# Side-chain replacements in a nanobody against a bacterial DGC domain protein

The starting design is a 116-residue nanobody (VHH) that sits against helices and neighboring loops of a bacterial DGC domain protein.

Target sequence: MKDCQDKLLVYACSGCSSAAQTANNIALKMDREDVAEMSCIAGVGGDVKPLVKTATSGRPIIAIDGCPLHCAKHCLARHDVSPEWHVDLSTYAIKKQKGVDPDPEEVDRTYTLLIREMPKQMND

Starting binder: QLQLVESGGGLVQAGGSLRLSCTASGSIALAGWFRQGPGKEREFVALIIWKTANAYYVDSVKGRFTISRDNAKNTLYLQMNSLKSEDTAVYYCAALHRRNGLKLYWGKGTRVTVSS

In silico complex, binder last:
């Protein structure tokens, strides 16, 4: 294998708040648009061997957290994995609201911002 | 490795049109155009998701510029209509390789000059 040819991975927190579900929906959109492969953060956090193996494979990772608790980042850190790009949606003016579903327009706007920012994150 | 070769730049009068092309030598996940005007930082112009052809634009070019791609030719386009002097810049093609992580590849750029 000359270079890593595996698609980049995306993980998102998936709690009940609007911000967590926004993170989840963005990761799904990346997967469905073939920008990234979404994998299961719950399996990583729960030490499920095949899902940990994917997370520790050396494939580059985007991790998307809905709030400053950084649950997705912490799940990965349990296995000594640092994402190449960590997104905290609270820095995108997305409020964490319990009992409220994510706003589809806010999901699309935030996805657009992240896609546009991706080239800046990759200039290194 | 992804190689990107731009073409189509040149001198055009304000109100005119120009089409930029960028041919890629590899599998693309997303691709776009950025520009750098004199004394300015490089700025986003347009992006396209390769699989779906969904397009995204900076507000200043919406309605005037159209990004598109030809999957068979592995080529990205930027149709620029109603050009203004403010559009004068070096335009860069950029693309994310489908299998090479977060590494973004850049072309060398093509100059567009809009004269009054």

Numbering runs sequentially along each chain, without an antibody scheme. All structures and binding outcomes here are predictions, with no experimental measurements behind them.

Binder Phe34, Phe44, Leu47, Tyr56, Leu102 and Leu104 lie along the target's helical stretch from Thr112 to Met122. Binder Leu30 and Ile49 meet target Val35, while binder Lys51, Asn54 and Arg98 face the target's acidic pair, Glu33 and Asp34. Each variant is built on and compared with the template, the best design so far.

## I49D

With I49D, predicted binding weakens. Binder Ile49 rests against target Glu33, Val35 and Ile115, whereas the aspartate variant cannot be placed reliably. A carboxylate probably suits neither the two hydrophobic neighbors nor the acidic one. The template keeps Ile49.

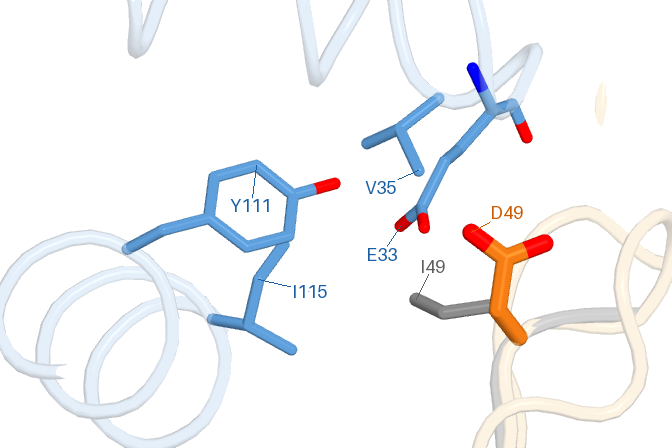
I49D is laid onto the template's pose, with the old side chain in gray, the new one in orange, and target Glu33, Val35, Tyr111 and Ile115 in blue. Only one of the repeated predictions is pictured each time, with dashes for its possible hydrogen bonds; some don't hold up in repeat predictions, and the text doesn't count them.

## L102K/L104Y

Against the template, L102K/L104Y is predicted to make a better binder. Binder position 102 trades target Leu8, Glu84 and Met122 for Pro60. Binder Tyr104 keeps the leucine's contacts with target Pro119 and Met122, and its larger ring also reaches Met118. Elsewhere, binder Leu30 gains target Ile115, and binder Arg99 forms a backbone hydrogen bond with target Lys7. Neither replacement can be credited alone, and both enter the template.

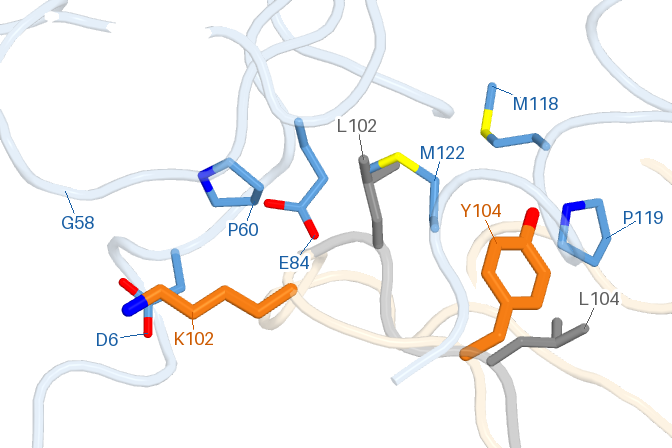
L102K/L104Y is shown with target Pro60, Glu84, Met118, Pro119 and Met122.

## N54Y

Variant N54Y gives about the same predicted affinity. Binder Asn54 hydrogen-bonds to target Glu33, which tyrosine only grazes. Binder Tyr56 gains target Ile115, while binder Trp106 loses target Pro119. The hydrogen bond may be worth little, or these shifts may offset its loss. Asn54 stays.

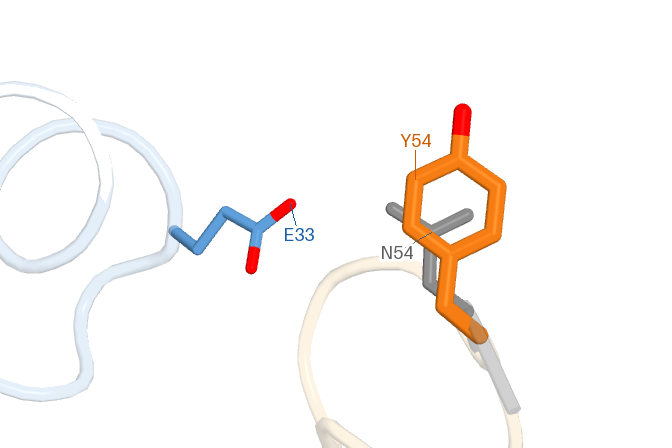
N54Y is shown beside target Glu33.

## R98E

Due to R98E, the modelled interaction is undermined. Binder Arg98 forms a salt bridge with target Asp34, and glutamate instead brings a negative charge close to that carboxylate. Turning attraction into repulsion is the likely cause, and the template retains arginine.

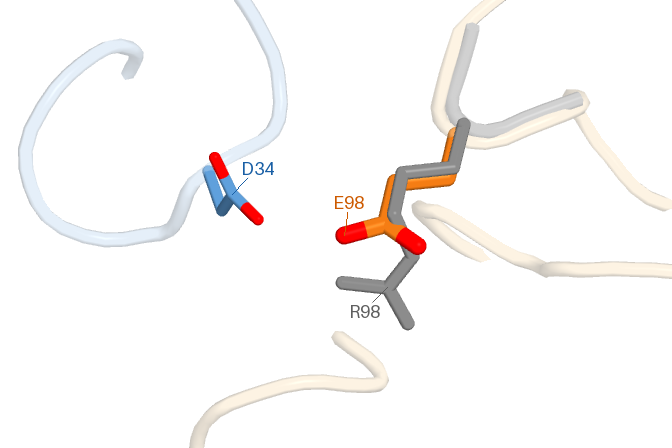
R98E is shown beside target Asp34.

## K51Q/K102Y

For binding to the target, K51Q/K102Y is predicted to be very harmful. In the template, binder Lys51 hydrogen-bonds to the backbone of target Arg32 and lies against Glu33 and Asp34, while binder Lys102 meets target Pro60. The variant has no dependable pose. Losing two positive charges near acidic target residues may matter, but their shares cannot be separated. Both lysines stay.

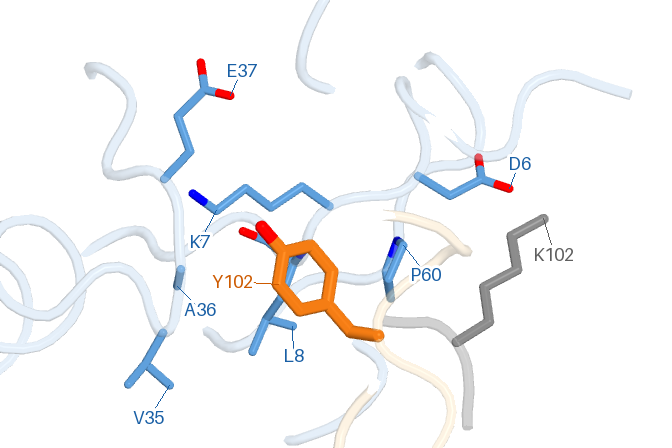
K102Y is laid onto the template's pose near target Asp6, Lys7, Leu8 and Pro60.

## L96Y/K102L

With L96Y/K102L, computed binding weakens. Binder Leu96 only brushes target Val35 and Met118, and tyrosine settles against Leu8. Leucine at binder position 102, however, makes only faint contact with target Pro60 and Met122. Among other shifts, binder Arg99 loses its backbone hydrogen bonds to target Asp6 and Lys7, which may outweigh the new packing. The template is unchanged.

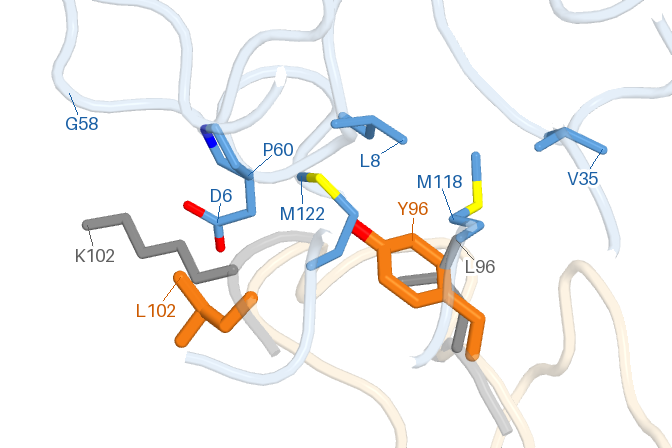
L96Y/K102L is shown with target Leu8, Val35, Pro60, Met118 and Met122.

## K102I/Y104Q

Against the template, K102I/Y104Q is expected to make a poorer binder. Binder Ile102 gives up target Pro60 and scarcely reaches Met122. Binder Gln104 hydrogen-bonds to the backbone of target Pro119 but lacks the tyrosine's packing with Met118 and Met122. Hydrogen bonds from binder Lys51 to target Arg32 and from binder Arg99 to target Asp6 also disappear. Either replacement could be responsible, and neither is kept.

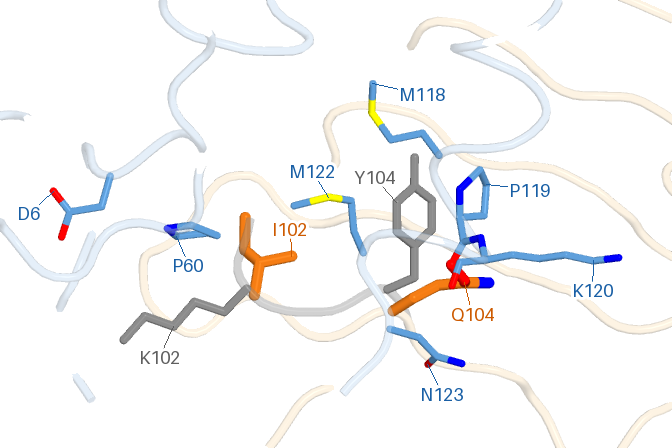
K102I/Y104Q is shown with target Pro60, Met118, Pro119 and Met122.

## R99N

Variant R99N brings a gain in predicted affinity. Binder Arg99 makes backbone-to-backbone hydrogen bonds with target Asp6 and Lys7, and asparagine retains only the bond to Asp6. The contacts do not explain the improvement, although it belongs to this replacement alone. Asn99 joins the template.

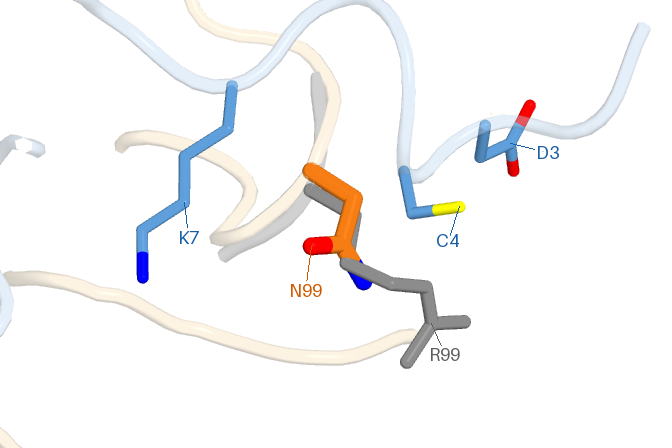
R99N is shown with target Asp3, Cys4 and Lys7.

## I49K/R98Y

Due to I49K/R98Y, the predicted interaction is severely undermined. Binder Ile49 packs against target Glu33 and Val35, and binder Arg98 pairs with target Asp34; with both replaced, no trustworthy pose emerges. Lysine would put a charge beside the hydrophobic valine, and tyrosine cannot form the salt bridge, so both plausibly contribute. The template stands.

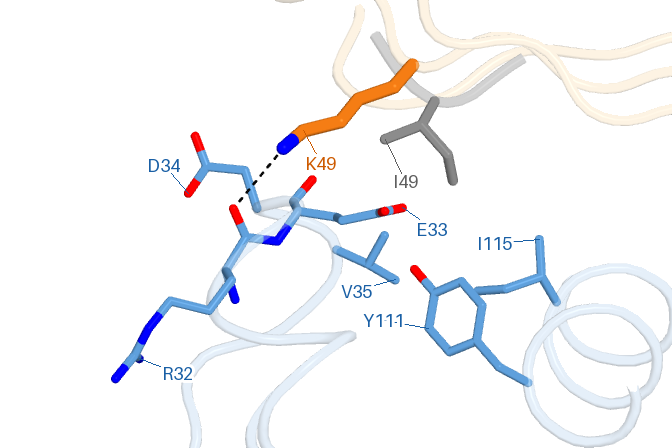
I49K is shown with target Glu33, Asp34, Val35 and Ile115.

## N54S/L96D

For modelled binding, N54S/L96D is strongly detrimental. Serine at binder position 54 loses the hydrogen bond to target Glu33. Binder Leu96 lightly touches target Leu8, Val35 and Met118, whereas aspartate skims only Val35. Since N54Y loses the same hydrogen bond without evident cost, suspicion falls on a carboxylate in nonpolar surroundings, though this pair cannot prove it. Neither replacement is kept.

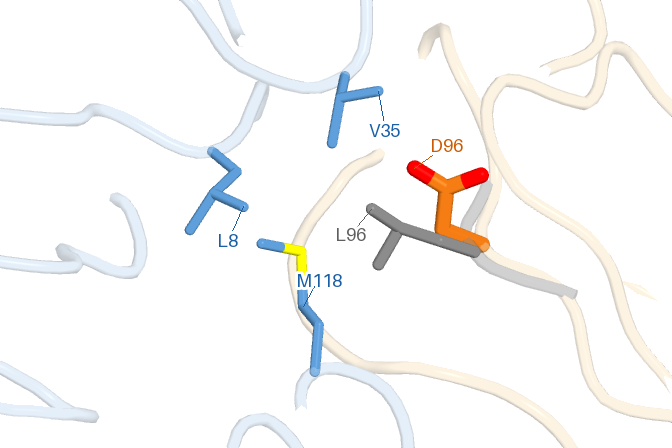
L96D is shown with target Leu8, Val35 and Met118.

## N99A/K102Y

With N99A/K102Y, predicted binding weakens sharply. Binder position 99 loses its backbone bond to target Asp6 and has no lasting contact left. Binder position 102 moves from target Asp6 and Pro60 to Lys7 and Leu8. Binder Ile49 and Lys51 also lose contacts, suggesting a wider disturbance that a new salt bridge from binder Lys103 to target Asp124 does not repay. The template is retained.

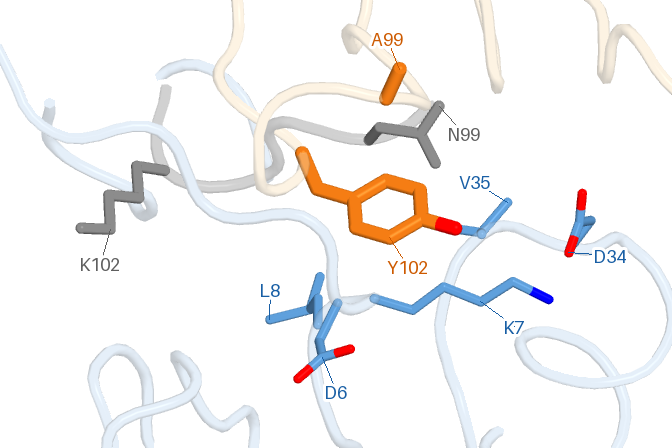
N99A/K102Y is shown near target Asp6, Lys7 and Leu8, with the template laid onto the variant's pose.

## T52V/Y104S

Against the template, T52V/Y104S is predicted to bind better. Binder Val52 packs against target Glu33, which threonine hardly reaches. Binder Ser104 gives up the ring's contact with target Met118 but stays against Pro119 and hydrogen-bonds to its backbone. Binder Phe34, Leu47 and Ile49 gain target Lys120, Pro119 and Ile115, respectively, while binder Ile49 and Lys51 lose contacts around target Glu33. The pair may seat the binder more closely on the helical stretch, and both replacements are carried forward.

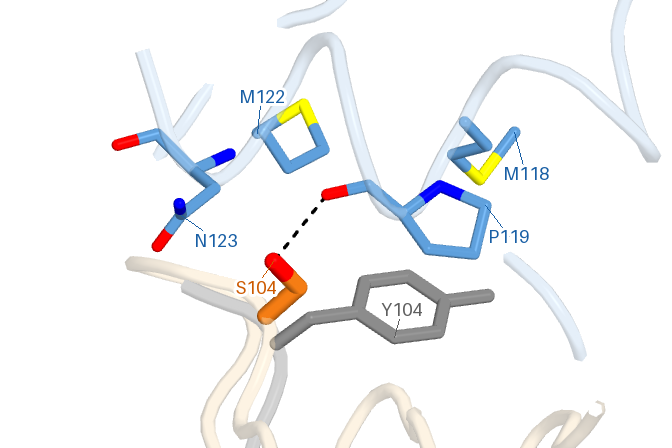
Y104S is shown with target Met118, Pro119, Met122 and Asn123.

## I49H/S104K

Variant I49H/S104K shows a large loss in predicted affinity. Binder His49 hydrogen-bonds to target Glu33 and Tyr111 and keeps Ile115, but loses Val35. Binder Lys104 lies against target Asn123, giving up the serine's hydrogen bond and packing at Pro119. New polar contacts must pay for displacing water, and here they apparently fail to cover the losses. The template keeps Ile49 and Ser104.

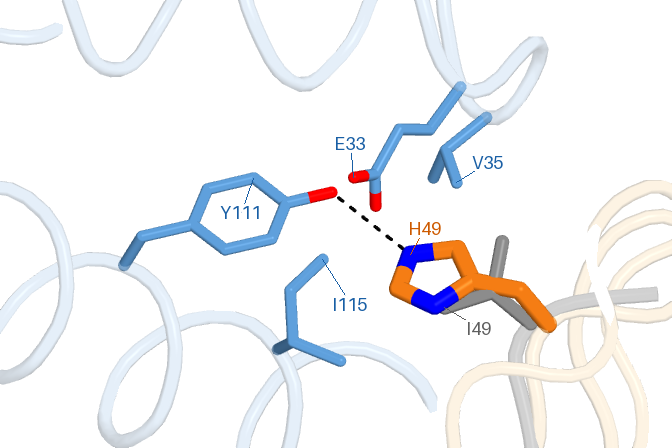
I49H is shown with target Glu33, Val35, Tyr111 and Ile115.

## Y56A

After Y56A, the computed interaction is essentially undisturbed. Binder Tyr56 rests on target Thr112, which alanine only just reaches. Binder Ile49 exchanges target Val35 for Glu33 and Tyr111, and binder Lys51 regains its bond to the backbone of target Arg32. The ring seems dispensable, perhaps because its neighbors adjust. Tyr56 remains in the template.

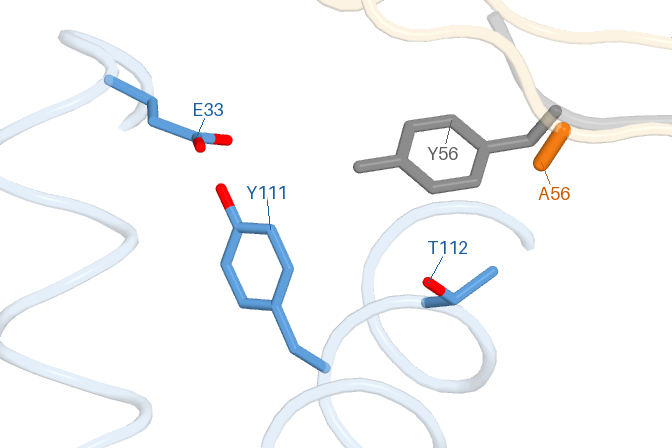
Y56A is shown with target Glu33, Tyr111 and Thr112.

## N54F/G101Y

For binding to the target, N54F/G101Y is expected to be highly damaging. Binder Phe54 packs against target Glu33, which Asn54 only grazes in this template. Tyrosine at binder position 101 loses the glycine's backbone bond to target Asp6, and binder Asn99 loses its own, now made with target Lys7. Because position 54 tolerates a ring in N54Y, the likelier cause is removing glycine, which can adopt backbone shapes that other residues resist. Neither replacement is kept.

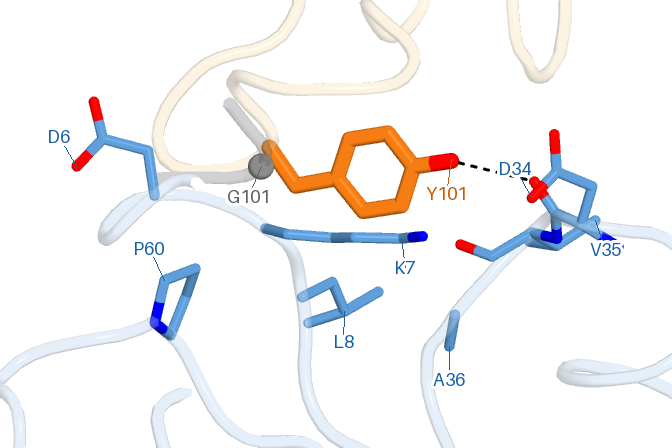
G101Y is shown with target Asp6, Lys7, Leu8 and Pro60.

## L47W/V52Y

With L47W/V52Y, modelled binding weakens greatly. Both larger side chains keep their partners: target Ile115 and Pro119 for binder position 47, and target Glu33 for binder position 52. Yet binder Phe34, Arg42 and Trp106 all lose contact with target Lys120. Added bulk at either site may push the surfaces apart there. The template is unchanged.

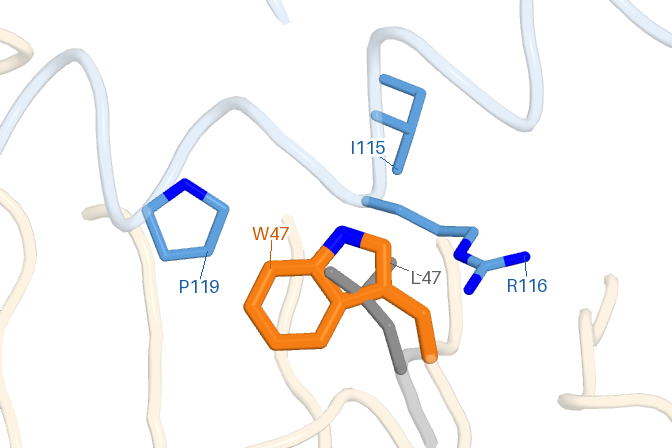
L47W is shown with target Ile115, Arg116 and Pro119.

## The final design and what the target favors

The best design overall carries T52V/R99N/L102K/L104S relative to the start. It is predicted to bind far better than the starting design, and its interface is modelled with confidence.

Final binder: QLQLVESGGGLVQAGGSLRLSCTASGSIALAGWFRQGPGKEREFVALIIWKVANAYYVDSVKGRFTISRDNAKNTLYLQMNSLKSEDTAVYYCAALHRNNGKKSYWGKGTRVTVSS

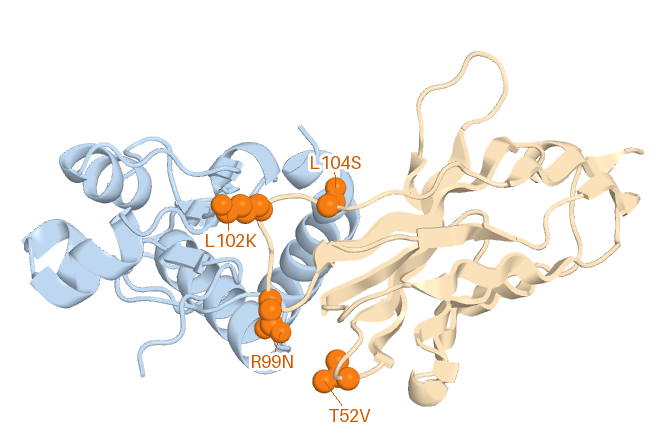
The final complex shows the target in pale blue and the binder in pale orange, with side chains that differ from the start as orange spheres.

The predictions favor a hydrophobic center, with binder Leu30, Phe34, Leu47 and Ile49 covering target Val35, Ile115 and Pro119. Beside it, they favor a positive side chain at binder position 98 to pair with target Asp34. Small side chains, valine at binder position 52 and a hydrogen-bonding serine at 104, are favored as a pair.

The target loop at Asp6 and Lys7 is held through the backbone of binder Gly101 and Asn99, with binder Lys102 lying against target Asp6 and Pro60. Every variant that replaces this lysine fares worse, although each also carries another replacement. Binder positions 54 and 56 appear more forgiving.

The predictions argue against acidic side chains at binder positions 49 and 98. Less directly, through paired replacements, they also discourage lysine or histidine at 49, an acid at 96, and bulky rings at 47, 52, 101 and 102.